# Editing a minibinder against a Corynebacterium FHA domain-containing protein

The target is an FHA domain-containing protein from Corynebacterium.

Target sequence: MRADVLNVNESQLASAQERILLEHSIDSGSRRFWVRGTATTGETLHVGQQGVSISHMQAKCMGREYTLDRPNPFRRERRIYDASGNEIIRTRPTFKGVLEITDMRPQQVPDVDAAFLTYCCALVDAPKRRRI

Starting binder: MSEKEKEILQLFAKQYKSFKKKGNTRMMKIFLIIFKLILKTEFGLSDEEVEKVVKRFEKEIEKEK

The two are predicted to dock like this:
């Protein structure tokens, strides 16, 4: 499933990581959720389950570590923490499938990391992805 | 465009305007990236259809002060 390209820096950010080739487990037959990104530089980003469920996930974005946690299994609110334990982003899919995003610490996270992590939340918590 | 798609466009526009009101240009940019990806992955739109929706979205945003 290598259909998606993430363009983090459309016209404003000229960096080597502006185009990320995305691969993920959705519709792959895997019972575990994962997302992998490969930048044009060869640097990688990854999200995967930190156990047997999607309630606790871990990520590494070009060496930088994060967690993506759902504190309540009956709500799809996800909280993203950096390696120091600071909550940096919070996401919540709405009834219509639109992802609500709260940027808790807008200056503390590289744009490429924020985009990749938010994309992962949209994938894992989207109602459509959990149907079939 | 279906009524469901119109509702979704309005919800995305509302959230984008919220970031714009707060001056959060980083999240405005990231949100647009995610919006395009959601249109392709969740609603099955072609690249051409995505560009049409994005242009309508941009017009909704231009109504913002």
């Amino acid at each position: 499933m290598r259909a998606d390209v993430l363009n983090v820096n459309e016209s404003q950010l000229a960096s080597a990581q502006e185009r990320i080739l995305l691969e993920h487990s959705i519709d792959s037959g895997s019972r575990r959720f994962w997302v992998r990104g490969t930048a044009t530089t060869g640097e990688t980003l990854h999200v995967g389950q930190q156990g047997v469920s999607i309630s606790h996930m871990q990520a590494k974005c070009m060496g930088r570590e994060y967690t993506l946690d759902r504190p309540n299994p009956f709500r799809r609110e996800r909280r993203i923490y950096d390696a120091s334990g600071n909550e940096i982003i919070r996401t919540r899919p709405t009834f219509k499938g639109v992802l609500e995003i709260t940027d808790m610490r807008p200056q503390q996270v590289p744009d490429v990391d924020a985009a990749f992590l938010t994309y992962c939340c949209a994938l894992v918590d989207a109602p459509k992805r959990r149907r079939i | 465009m279906s009524e469901k798609e119109k509702e979704i466009l309005q919800l995305f526009a509302k959230q984008y305007k919220s970031f714009k009101k707060k001056g959060n240009t980083r999240m405005m940019k990231i949100f647009l990236i995610i919006f395009k990806l959601i249109l392709k992955t969740e609603f099955g739109l072609s690249d051409e259809e995505v560009e049409k929706v994005v242009k309508r979205f941009e017009k909704e945003i231009e109504k913002e002060k």

Every structure and effect on binding described here is computed, not measured.

## Mutant 1: K17L + F19Y + K20M

Which way would these edits move predicted binding? In the binder's first helix, F19 grazes target I101, while K17 and K20 make no lasting contact.

Result: Neither way; the starting binder remains the working design. Y19 hydrogen-bonds to the backbone of target I101, with no net benefit, and L17 and M20 stay unengaged.

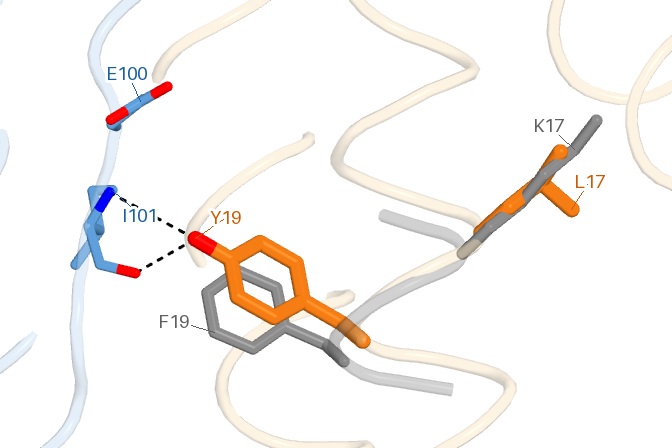
F19Y and K17L with target E100 and I101, with old side chains gray, new ones orange and target residues blue. Dashes in these pictures mark polar contacts in a single prediction; the text goes by what most predictions agree on, which may be fewer bonds.

## Mutant 2: I8F + N24T + I33E

Should we expect an improvement? I8 rests against target V98, loop residue N24 brushes target D103, and I33, in the second helix, meets target L6 and V8.

Result: No, a decline is predicted. No reliable binding arrangement emerges. Placing a charged glutamate against hydrophobic side chains is one plausible cause.

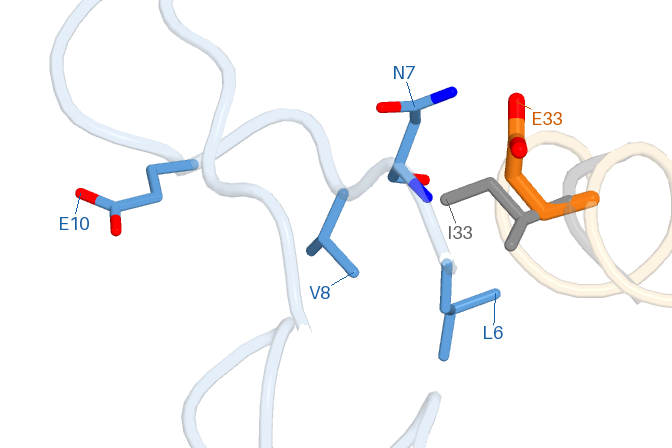
I33E with target L6, N7, V8 and E10.

## Mutant 3: I8F + F19Y + M27L

Is this mutant predicted to bind better, worse or the same? I8 meets target V98, F19 skims target I101, and M27, in the second helix, lies against target I101 and D103.

Result: About the same, so nothing is kept. Each replacement has its predecessor's partners, suggesting that these sites tolerate similar side chains.

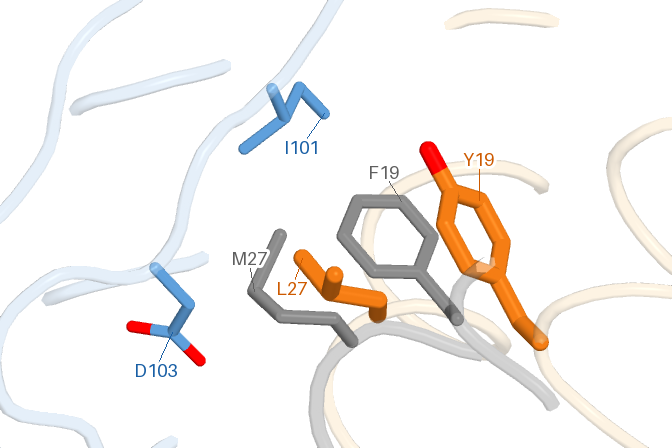
M27L and F19Y with target I101 and D103.

## Mutant 4: K4E + I8F + F31E

In what direction would predicted binding move? K4 has no stable partner, I8 touches target V98, and F31, in the second helix, leans on target I101.

Result: Upward, and this becomes the working design. The binder shifts, with I33 reaching target L13 and I34 reaching target A122, though K29 loses its salt bridge to target D111. F8 stays on V98, E4 is free, and E31 only grazes target L99 and I101. Removing the bulky F31 may let the helix settle differently, but no edit is isolated.

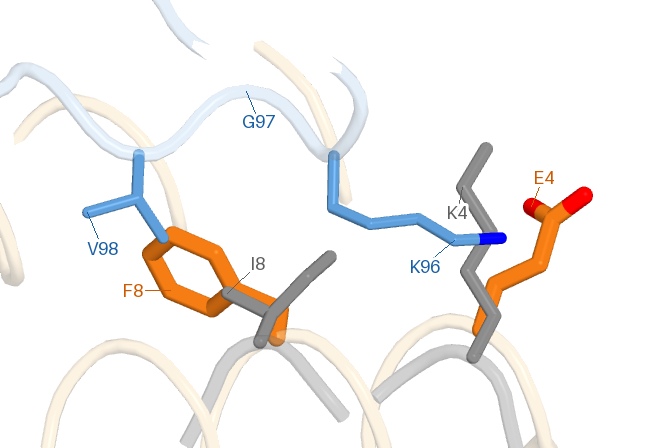
I8F and K4E with target K96, G97 and V98.

## Mutant 5: F8Q + E31Q

Would we expect these glutamines to help? F8 covers target V98, and E31 lightly touches target L99 and I101.

Result: No, predicted binding falls. Q8 leaves V98 for target K96, hydrogen-bonding to its backbone, while Q31 keeps the same faint contacts. The polar bond may be poor compensation for a ring covering valine.

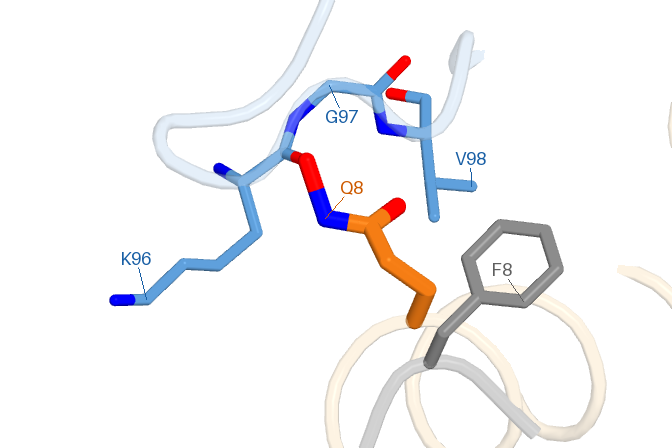
F8Q with target K96, G97 and V98.

## Mutant 6: E7K + E31P + K40R

How does predicted binding compare with the working design? E7 forms a salt bridge with target K96, E31 skims target L99 and I101, and K40 has no regular partner.

Result: Far worse. The binder cannot be placed with confidence. K7 would face a like charge, and proline tends to break a helix; either could be responsible.

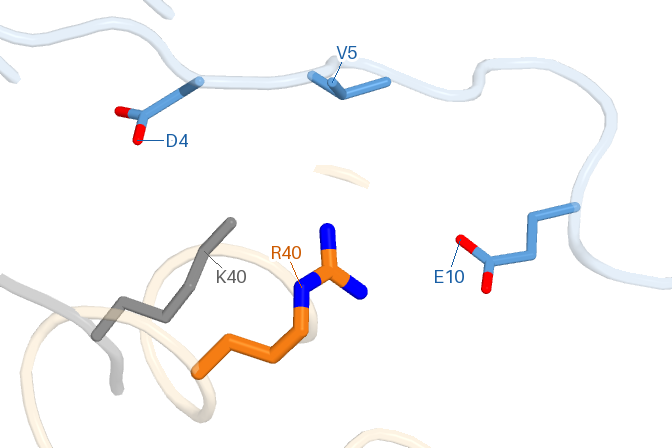
K40R with target D4, V5 and E10.

## Mutant 7: Q15V + R26Q + I30L

Where would these edits take predicted binding? Q15 hydrogen-bonds to the backbone of target L99. R26 forms salt bridges with target D103 and D111 and bonds to the backbone of target V109. I30 nestles against target A114, A115 and T118.

Result: Sharply downward, leaving no trustworthy model of the complex. Neutral glutamine cannot replace arginine's salt bridges, which makes R26Q the likeliest cause.

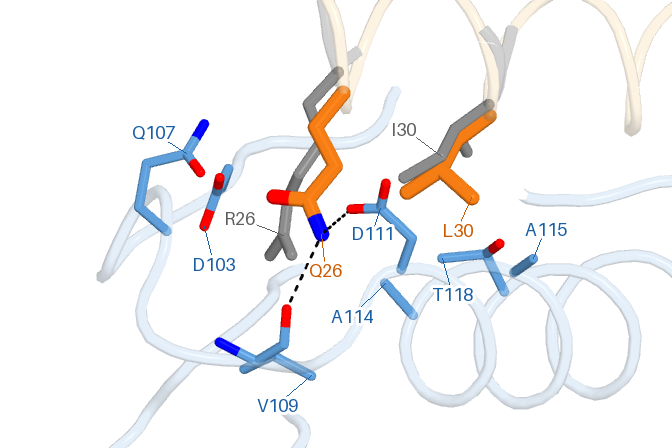
R26Q and I30L with target D103, V109, D111, A114, A115 and T118.

## Mutant 8: M27F + T41Y

Should these aromatic side chains improve the binder? M27 lies against target I101 and D103, and T41, late in the second helix, brushes target R129.

Result: No, expect weaker binding. The placement becomes uncertain, so contacts cannot show which ring is poorly accommodated.

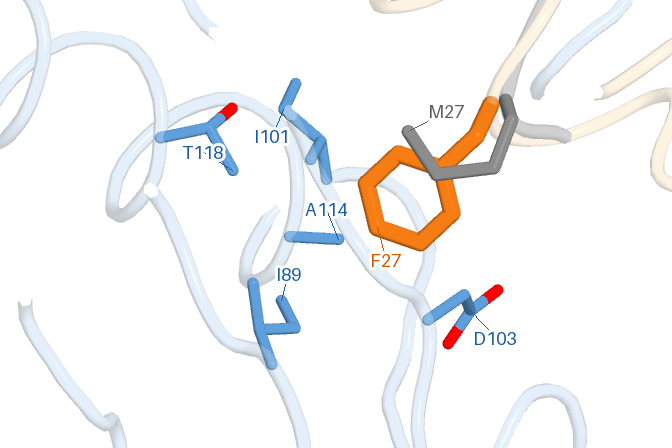
M27F with target I89, I101, D103, A114 and T118.

## Mutant 9: E31L + T41A

Is the prediction better, worse or unchanged? E31 makes glancing contact with target L99 and I101, as does T41 with target R129.

Result: Worse. L31 only grazes I101, A41 only grazes target Y119, and binder I34 loses target A122. A hydrophobic residue at 31 seems to gain little, though the contacts do not clearly explain the decline.

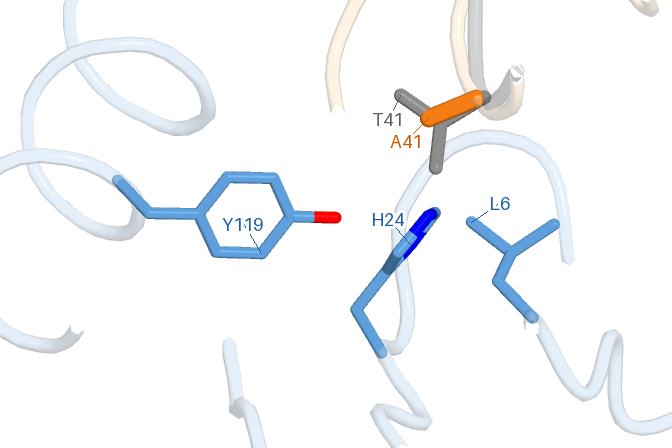
T41A with target L6, H24 and Y119, the old binder laid onto the new pose.

## Mutant 10: M27W + I34V

What happens to predicted binding here? M27 touches target I101 and D103, while I34 sits against the target helix at T118, Y119 and A122.

Result: It rises, and both edits join the working design. The binder repositions. W27 keeps methionine's partners, adds target I89 and A114, and hydrogen-bonds to D103. V34 meets target A115, T118 and Y119, and binder L37 reaches target L22. The gain may reflect tryptophan's reach, a closer fit around the smaller valine, or both.

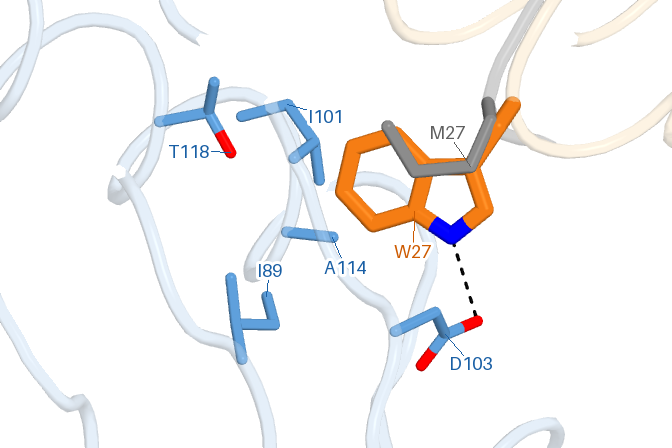
M27W with target I89, I101, D103, A114 and T118.

## Mutant 11: L11M + K40W

Can we expect a gain? L11 rests on target K96 and V98. K40 now touches target L6 and hydrogen-bonds to the backbone of target N7.

Result: No, a loss is predicted. M11 keeps leucine's partners and adds target T94, but W40 finds no lasting contact. Losing the lysine's interactions probably outweighs the extra reach.

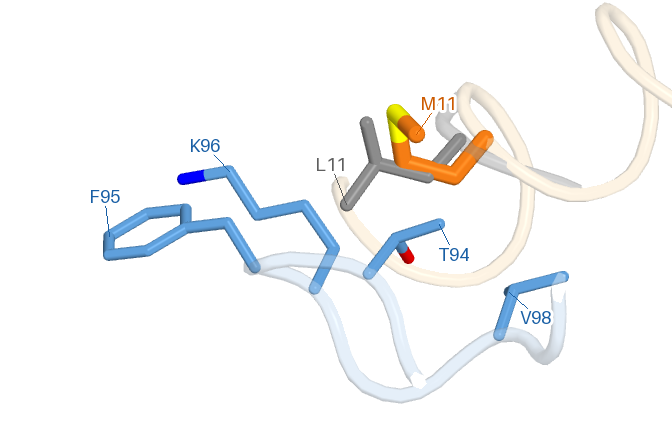
L11M with target T94, F95, K96 and V98.

## Mutant 12: L11A + I33T + E42Q

Would modelled binding be stronger, weaker or similar? L11 meets target K96 and V98, I33 skims target Q12, L13 and A115, and E42 lies against target L123 and K128.

Result: Weaker. A11 keeps its partners and T33 meets target V8, but Q42 only brushes target A122, P127 and R129. The bridge from binder E7 to K96 also disappears. Less hydrophobic bulk and a lost negative charge near basic target residues may both contribute.

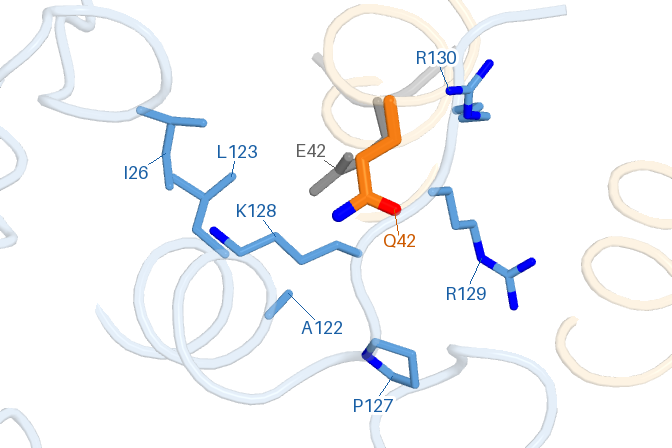
E42Q with target A122, L123, P127, K128 and R129.

## Mutant 13: F12L + K29M + I38M

Which way would the prediction move? F12 grazes target V98, K29 again forms a salt bridge with target D111, and I38 sits against target Y119 and A122.

Result: Steeply downward. L12 meets V98 and M38 keeps its partners, but M29 loses the bridge. Binder T41 parts from target H24, and binder E42 and F43 from target K128. Mutant 4 improved while losing the same bridge, so loosening at the helix's far end may matter too.

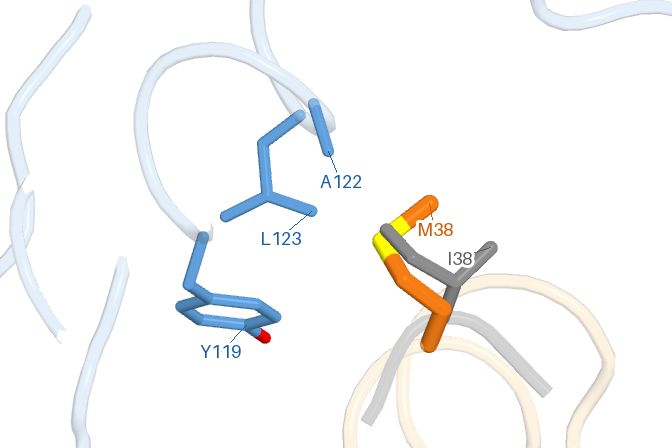
I38M with target Y119, A122 and L123.

## Mutant 14: K22R + T41A + E42N

Should we anticipate better binding? K22 is unengaged. T41 now touches target H24 and L123 and hydrogen-bonds to target Y119, while E42 meets target L123 and K128.

Result: No, expect a decline. R22 stays unengaged, A41 and N42 make only faint contacts, and binder V34 loses Y119. The shorter side chains probably leave this end poorly anchored.

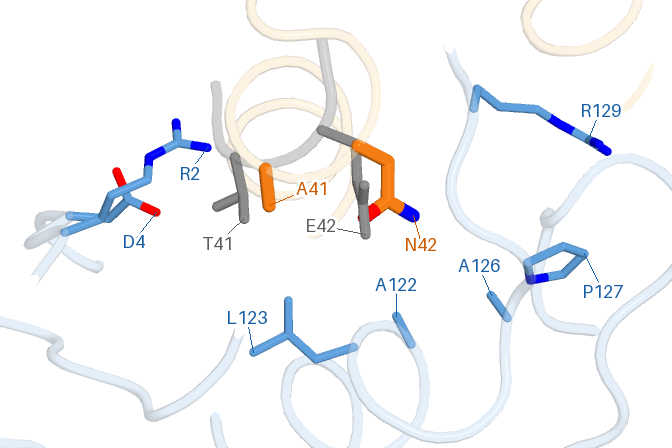
E42N and T41A with target D4, A122, L123, P127 and R129.

## Mutant 15: F8Y + L32M

Better, worse or the same in predicted binding? F8 touches target V98 and K128, while L32, in the second helix, has no consistent target contact.

Result: Better, and both edits carry forward. Y8 keeps the same partners and M32 remains off the interface. The contacts do not explain the gain.

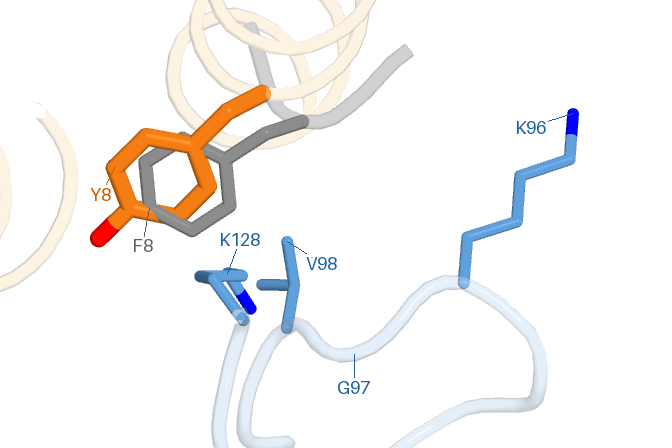
F8Y with target K96, G97, V98 and K128.

## Mutant 16: Q15V + F19Y + W27L

How would predicted binding respond? Q15 touches target V98 and bonds to the backbone of target L99. F19 skims target I101. W27 spans target I89, I101, D103 and A114, hydrogen-bonding to D103.

Result: It goes up, giving a new working design. V15 stays on V98, Y19 hydrogen-bonds to the backbone of I101, and L27 keeps I101 and D103. Binder R26 gains close contact with target D103 and P106, perhaps using room the tryptophan vacates. The edits share the credit, and tolerance of V15 here points to R26Q or I30L as the trouble in mutant 7.

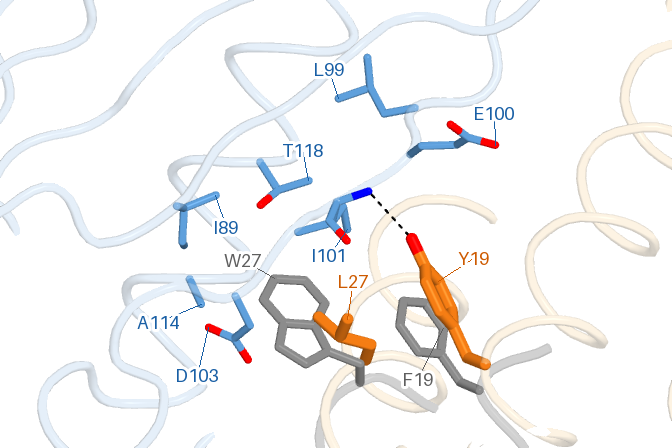
W27L and F19Y with target I89, L99, I101, D103 and A114.

## Mutant 17: I38L + T41A + E62A

Is an improvement to be expected? I38 meets target Y119 and A122. T41 touches target H24 and L123 and hydrogen-bonds to Y119. E62, in the third helix, has no target partner.

Result: No, predicted binding drops. L38 keeps only A122, and neither alanine holds a contact. A weaker grip on Y119 is the likely reason. Every mutant containing T41A declines, though none tests it alone.

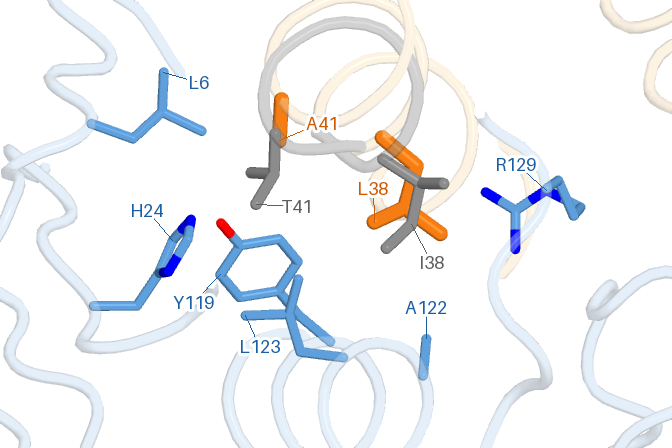
T41A and I38L with target H24, Y119, A122 and L123.

## Mutant 18: Y8I + V15L

How does this mutant's predicted binding compare? Y8 and V15 both lie against target V98.

Result: Much worse. The binder shifts and both positions leave V98, I8 for target F95 and K96, and L15 for target E100. Binder E4 replaces E7 in the salt bridge to K96. A smaller residue at 8 with a larger one at 15 apparently upsets the helix's fit along this strand.

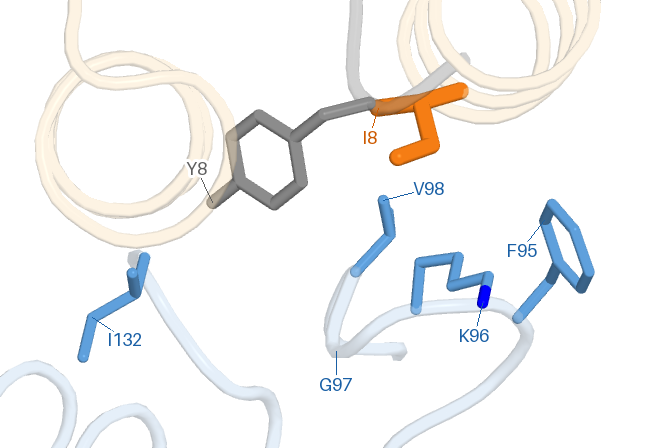
Y8I with target F95, K96, G97 and V98.

## The final design

Mutant 16 is the best overall, with a confidently modelled interface and far better predicted binding than the starting binder. It carries K4E + I8Y + Q15V + F19Y + M27L + F31E + L32M + I34V.

Final sequence: MSEEEKEYLQLFAKVYKSYKKKGNTRLMKIEMIVFKLILKTEFGLSDEEVEKVVKRFEKEIEKEK

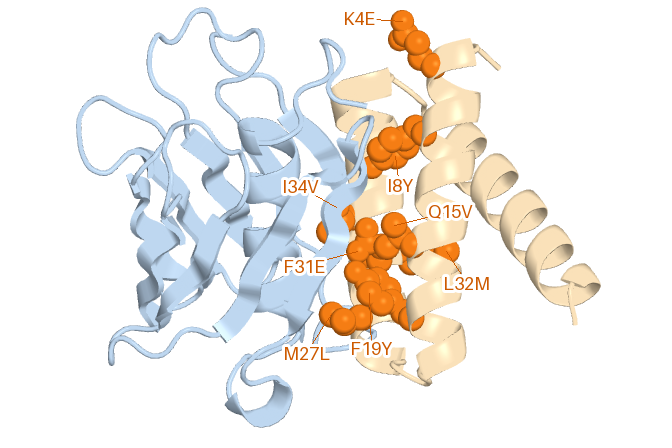
The final complex, with the target pale blue, the binder pale orange and side chains that differ from the start as orange spheres.

## What does this target want from a binder?

Since edits come in groups, these preferences are inferences. In the first helix, the predictions favor an aromatic residue at 8, L11 and a compact V15 around target V98. Acidic E7 pairs with target K96, and Y19 offers a hydroxyl to the backbone of target I101.

In the second helix, they favor positive R26 and K29 facing the target's acidic D103 and D111, with a hydrophobic residue at 27 against target I101. Aliphatic I30, I33, V34, L37 and I38 cover the target helix from A114 to A122 and its neighbouring residues. At the far end, T41 hydrogen-bonds to target Y119, and acidic E42 meets target K128 and R131. Position 31 makes little contact and fares best as glutamate among the mutants tried.

The predictions argue against removing or reversing the paired charges, putting polar residues at 8 or 33, introducing proline mid-helix, and replacing T41 with alanine or tyrosine. Extra bulk is no guarantee either: the best-predicted design has leucine at 27, although tryptophan reaches more of the target.